The target was a Cupin domain protein from Bacillales.

Target sequence: MSGIRRISKQKIDSVLQKNERQYLVGNLKTPQVLQHIHDENVEVGLSYYKQFTADKPHIHREVTEYQMILEGYSEILNLITNKVTKLNAGDFYIVEKETPYAQKSAANTKILFFKHPSVNDKKVIEASNELKEWLKTKI

Starting binder sequence: SEELEKLKKEMSAFLDILFSGLKAAQSFLENAEESGLASEEQLDKLREDIQKFANFISAVIDAFEEIIKELEEKLKKAEQ

The two are predicted to dock like this:
């Protein structure tokens, strides 16, 4: 390898139009449509939500995640503090390990994410009725 | 042209079908992993087979993009 590798915007966009998420870097056992750059320590990928989407609340015990909003709008609810953080295009934020949270995104939202270490430690949290109502409320 | 846009729509619909199949296969893999009934060897074979399908989808995307690019270039030249 020459040490410089590229995944074209056109191929990334083609996948994201049909699938909400595409990993670009990582060491993933789950089959991937695009061949990603192999790395045992970090995961990098893109999420694209064509429609309003609410993720299941969850927590990572070992994984720290960084995100940048490339397009659109997203909201994160910290389940410990009950504070909502509003995230506009261009915003950059961290979800530290052991932080239970819920996130929802407006239609046409694109997020770049970076995770380390590369482990499968996601634990879904059962949502209260109040949390379910927040997740249903479109933004 | 209307014909090119119709072709793009048909290509998109075909890809929707392929991605739906992949999603179903990945869900089956997840259930098999969670059940504990499948050996690691069986899971690896399933992962390999699903990856072959994902590779096919990637090749279809590449082929469709090439076809559309060529048709758009021909159409643009014909309009000059």

Every structure and outcome here was predicted by computer, and none was checked by experiment.

## Mutant 1: L22G and Q26T

The short version for L22G with Q26T: likely no change in predicted binding. On the binder's first helix, Gln26 had hydrogen-bonded to the backbone of target Pro31, whereas threonine only grazed target Thr30. Glycine gave up Leu22's faint contact with target Val33. Neither old contact seemed essential, and the starting design remained our reference, the design to beat.

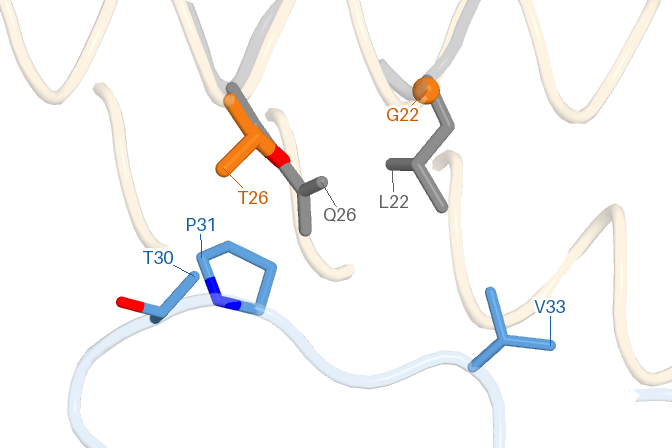
Q26T and L22G beside target Thr30, Pro31 and Val33, with old side chains in gray, new ones in orange and target residues in blue. Dashes in these pictures mark polar contacts in a single prediction; some don't hold up in repeat predictions, and the text doesn't count them.

## Mutant 2: A54L, I57A and E65Q

With A54L, I57A and E65Q, predicted binding came out far weaker than for the reference. On the binder's second helix, Ala54 and Ile57 had rested against target Val33, while Glu65 had met target Gln10 and Ser14. The mutant could not be placed reliably and was dropped. A spoiled fit around Val33 was plausible, but no single substitution could be blamed.

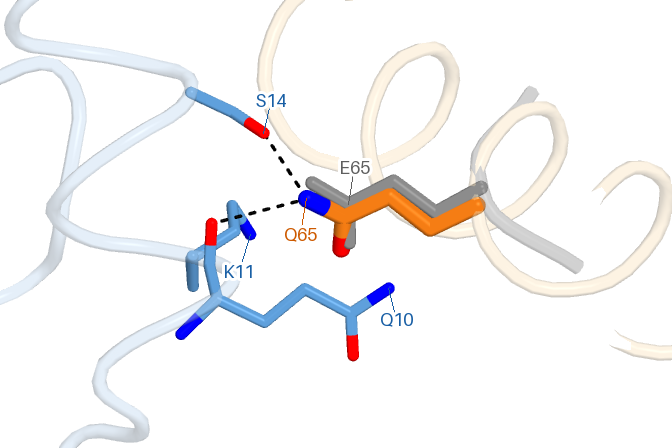
E65Q with target Gln10, Lys11 and Ser14.

## Mutant 3: R47N

With R47N, modelled binding weakened. Arg47, on the binder's second helix, had only brushed target Lys29 and Pro31, and asparagine made a hydrogen bond to the Lys29 backbone. You might have taken that for progress, so the contacts did not explain the loss. Arginine stayed.

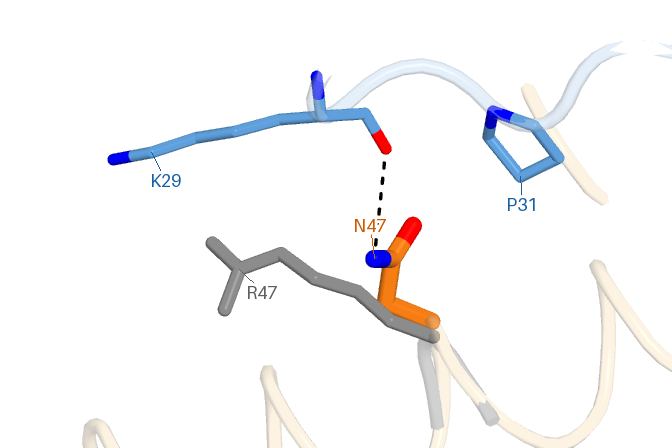
R47N near target Lys29 and Pro31.

## Mutant 4: Q26L and L29H

Together, Q26L and L29H made the design bind the target better in the prediction. Binder Leu26 lay against target Pro31, replacing glutamine's hydrogen bond to that residue's backbone. Binder His29 lost leucine's light touch on Pro31, while binder Arg47 settled against it. A proline ring offers a nonpolar surface that suits leucine, which may have been the reason, though the substitutions were not separated. Both entered the new reference.

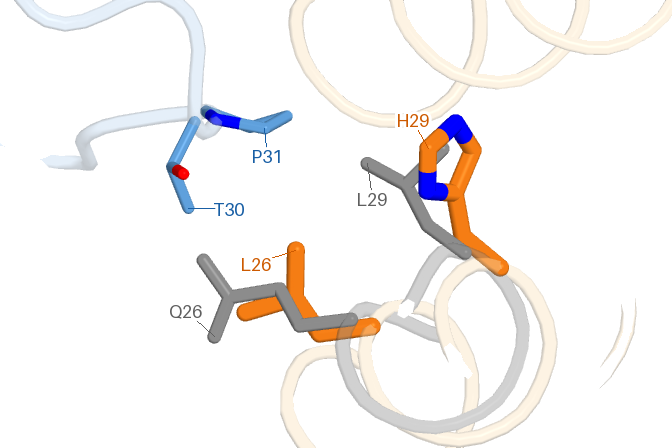
Q26L and L29H with target Thr30 and Pro31.

## Mutant 5: L22I

Introduced into the reference, L22I produced no net change in computed binding. Either side chain only just reached target Val33, as you would expect of a peripheral position. Elsewhere, binder Lys23 gained contact with target Asn19, and binder Ser58 lost its packing against Val33. The reference kept leucine.

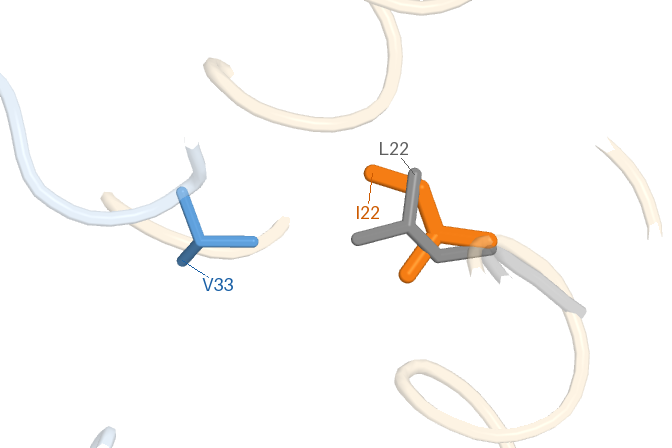
L22I beside target Val33.

## Mutant 6: S12D and D16I

For S12D with D16I, the prediction was likely worse binding. Both positions faced target Lys18 from the binder's first helix. Asp12 replaced serine's hydrogen bonds with a salt bridge, while Ile16 still touched the lysine but lost aspartate's salt bridge. Perhaps removing a polar partner from beside that positive charge cost more than the new one repaid. The pair was set aside.

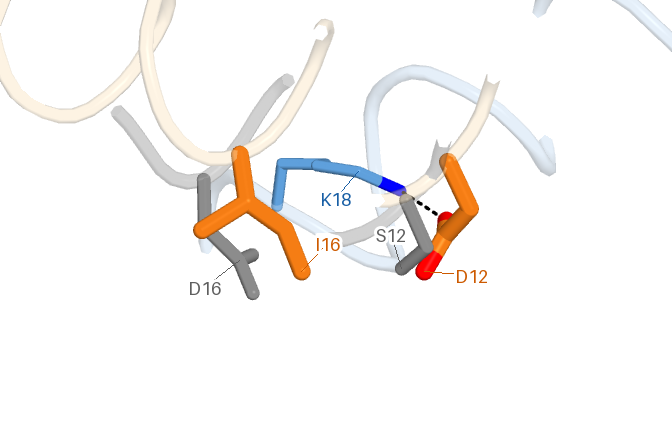
S12D and D16I around target Lys18.

## Mutant 7: F19I, I57L and S58G

With F19I, I57L and S58G, computed binding came out far below that of the reference. Binder Phe19 had spread its ring across target Val15, Lys18, Asn19 and Val33. Binder Ile57 and Ser58 had also pressed against Val33, with the serine hydrogen-bonding to target Lys11. The mutant had no dependable bound arrangement and was discarded. I would infer that these changes jointly disrupted the central packing.

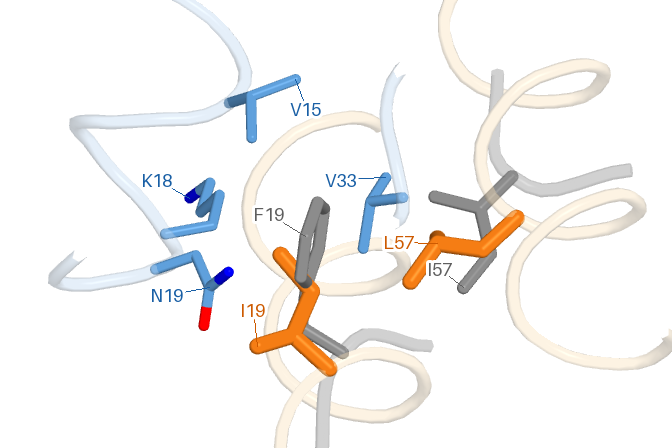
F19I and I57L with target Val15, Lys18, Asn19 and Val33.

## Mutant 8: E10A, S12D and E65N

With E10A, S12D and E65N, predicted binding improved. Binder Asp12 formed a salt bridge to target Lys18 and kept the backbone hydrogen bond, this time with binder Asp16 still in place. The shorter, neutral Asn65 preserved glutamate's hydrogen bond to target Ser14 and added packing against target Gln10. Binder position 10 made no lasting contact either way. Either new interaction could have helped, and all three substitutions were carried forward.

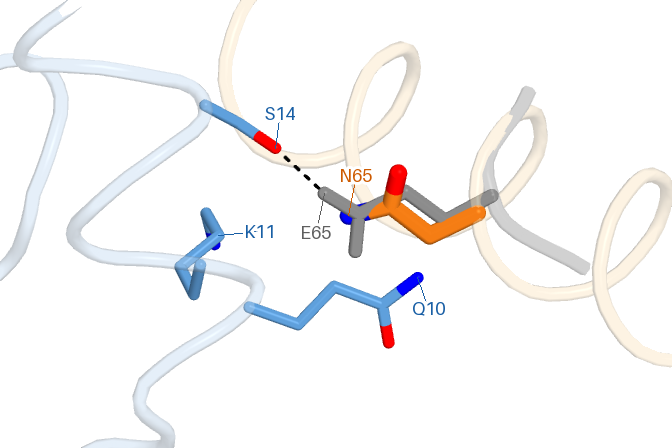
E65N beside target Gln10, Lys11 and Ser14.

## Mutant 9: D16E and L22T

D16E and L22T made the design a worse binder, as modelled. The longer Glu16 kept the salt bridge to target Lys18, and Thr22 lost a marginal contact with target Val33. Binder Phe19 even gained contact with target Val15 and Asn19. The contacts offered no clear explanation, and the reference stood.

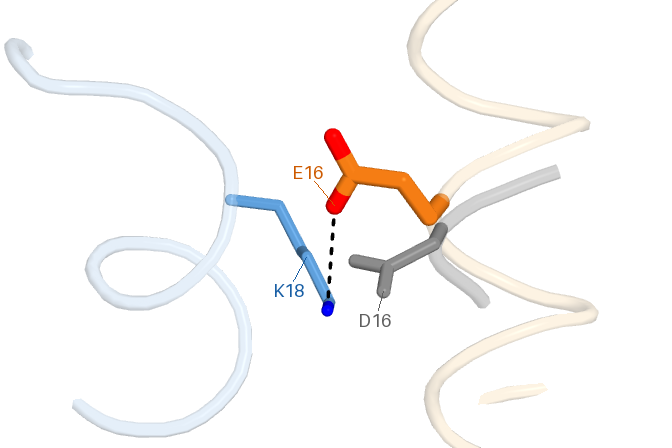
D16E next to target Lys18.

## Mutant 10: D16N

Placed in the reference, D16N left expected binding about where it was. The salt bridge to target Lys18 became a hydrogen bond. Binder Asp12 lost its backbone hydrogen bond to that lysine, and binder Phe19 gained contact with target Asn19. With Asp12 supplying a negative charge, a neutral polar group apparently sufficed at 16. The reference retained aspartate.

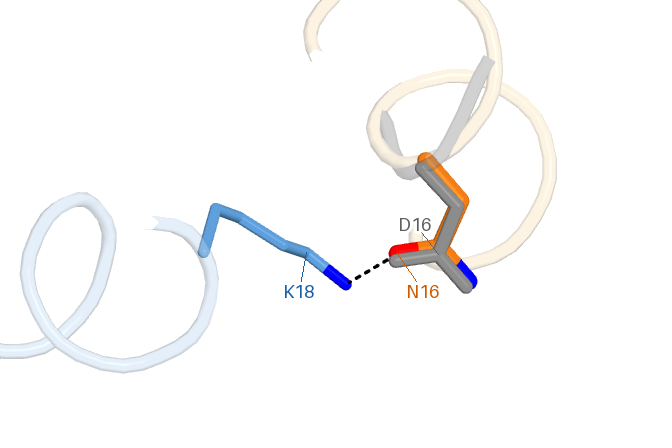
D16N next to target Lys18.

## Mutant 11: K23D and A54L

The short version for K23D with A54L: likely far worse binding, by prediction. Binder Lys23 had held no steady contact, whereas Ala54 had sat against target Val33. No trustworthy placement emerged, and the mutant was dropped. Both mutants carrying A54L had now fared very badly, suggesting too little room for leucine, although it was never tested alone.

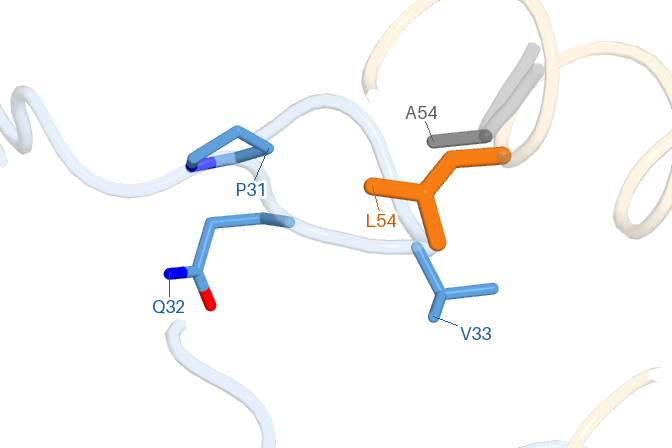
A54L with target Pro31, Gln32 and Val33.

## Mutant 12: L15A and L26A

With L15A and L26A, modelled binding came out weaker than for the reference. Binder position 15 skimmed target Lys18 before and after, but Ala26 lost leucine's hold on target Pro31. Binder Phe19 picked up target Val15 and Asn19, evidently without making up the difference. This fitted a need for nonpolar bulk at 26, though trimming Leu15 could also have mattered. Both leucines stayed.

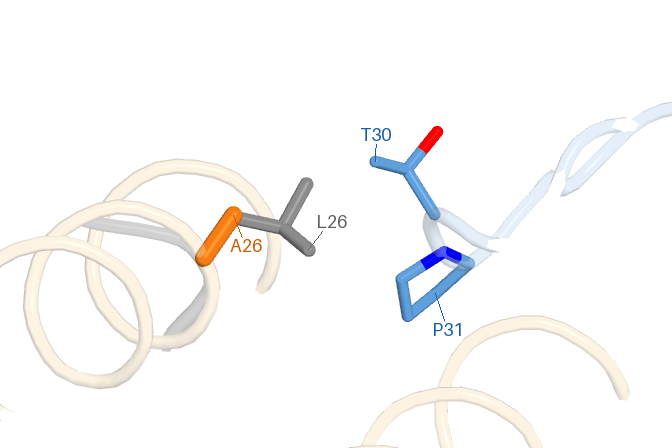
L26A near target Thr30 and Pro31.

## Mutant 13: K69N

With K69N, computed binding improved. Lys69, toward the end of the binder's second helix, had found no steady partner, and asparagine hydrogen-bonded to target Gln10. Here we could credit a single substitution. Amides both donate and accept hydrogen bonds, so this pairing probably secured the edge of the interface. The mutant became the reference.

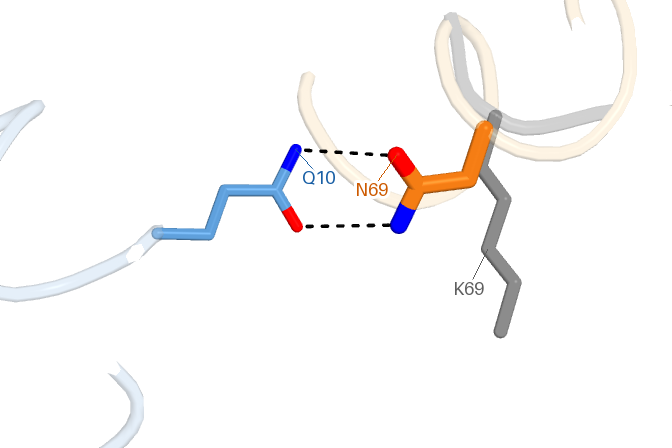
K69N beside target Gln10.

## Mutant 14: I50F and D62E

I50F and D62E made the design bind far worse in the prediction. Binder Ile50 had nestled against target Pro31, which the larger phenylalanine hardly reached. Glu62 kept the salt bridge to target Lys11, but binder Ile61 lost contact with that lysine, while binder Leu26 gained target Thr30. Either larger side chain might have disturbed a close fit, and neither was kept.

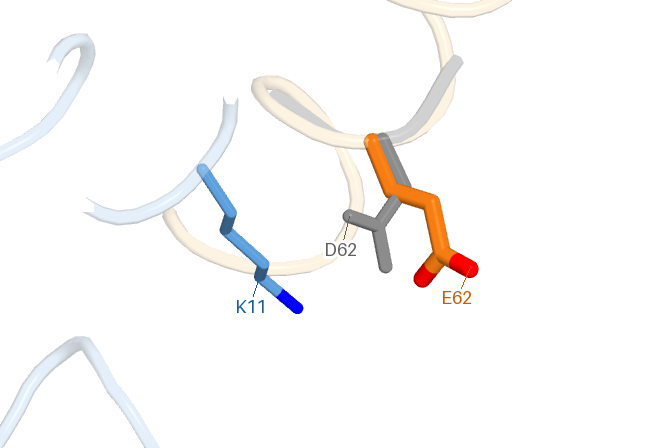
D62E with target Lys11.

## Mutant 15: R47W

Introduced into the reference, R47W produced a loss in predicted binding. Binder Arg47 had lain along target Lys29 and Pro31. Tryptophan kept those contacts, added target Thr30 and hydrogen-bonded to the Lys29 backbone. As with asparagine, richer contacts came with a poorer result. Both replacements removed a positive charge, which may have mattered in a way the contacts did not show. Arginine stayed again.

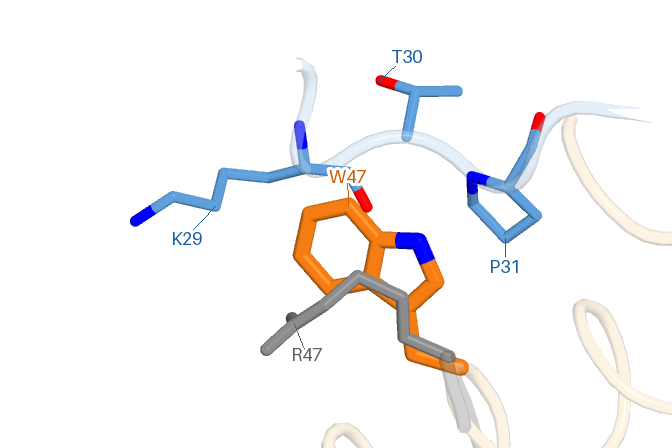
R47W with target Lys29, Thr30 and Pro31.

## Mutant 16: K52N

For K52N, the forecast was likely no change in binding. Neither lysine nor asparagine engaged the target from this spot on the binder's second helix, so there was presumably little to gain or lose. The reference was unchanged.

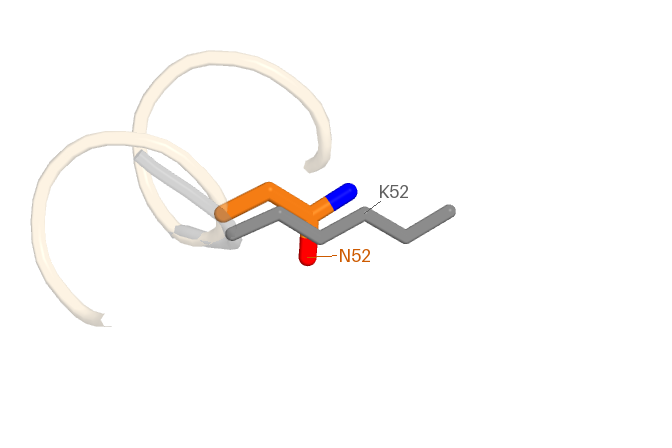
K52N, with no target residue close enough to be drawn.

## Mutant 17: K9R, K52N and L75E

With K9R, K52N and L75E, predicted binding came out about equal to that of the reference. Position 9 on the binder's first helix and positions 52 and 75 on its second had no lasting target contact before or after, which probably explained the indifference. None was adopted.

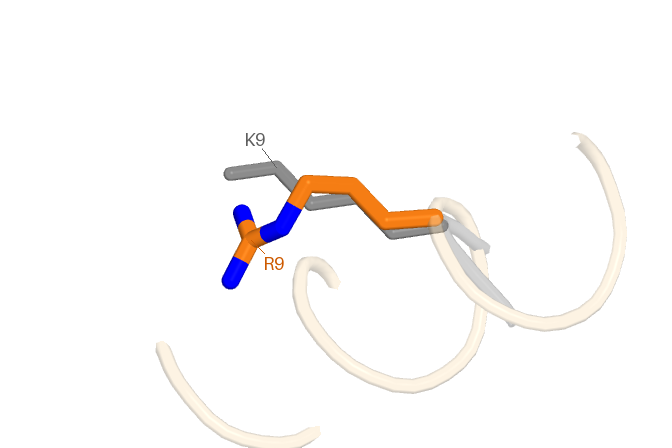
K9R, with no target residue near enough to appear.

## The final design and what the target favored

The best design overall was mutant 13, carrying E10A, S12D, Q26L, L29H, E65N and K69N. Its predicted binding was far better than that of the starting design, and its interface was modelled with confidence.

Final binder sequence: SEELEKLKKAMDAFLDILFSGLKAALSFHENAEESGLASEEQLDKLREDIQKFANFISAVIDAFNEIINELEEKLKKAEQ

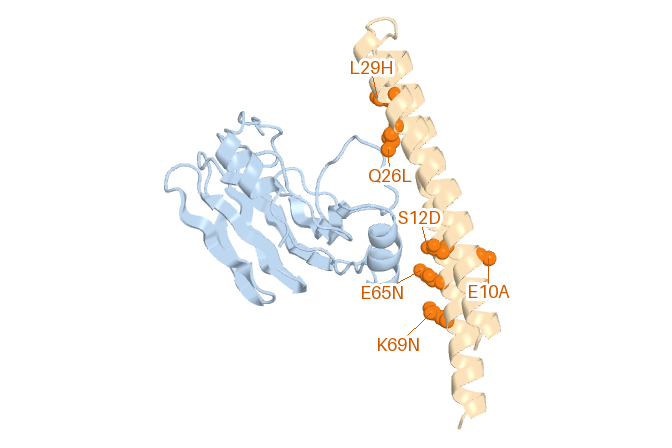
The whole final complex, with the target in pale blue, the binder in pale orange and side chains that differ from the start as orange spheres.

So what did this target want? The predictions favored a snug, mostly nonpolar fit around its loop residues Pro31 and Val33. The binder covered Pro31 with aliphatic Leu26 and Ile50, alongside Arg47 and Gln51, the latter also hydrogen-bonding to the backbone of target Gln32. It surrounded Val33 with aromatic Phe19, aliphatic Ile57, and small Ala54 and Ser58.

Along the target's helical stretch, the predictions favored short polar side chains. Binder Asp12 and Asp16 paired with target Lys18, with asparagine tolerated at 16, and binder Asp62 paired with target Lys11, flanked by binder Ile61. Binder Asn65 and Asn69 supplied hydrogen bonds to target Ser14 and Gln10, respectively.

As for what to avoid, the predictions argued most directly against replacing binder Arg47. From combined substitutions, and so with less certainty, they also disfavored extra bulk at binder positions 50, 54 and 62, a nonpolar residue at 16, alanine at 26, and stripping down the packing at 19, 57 and 58. Mutants altered only at positions that stayed clear of the target made little predicted difference.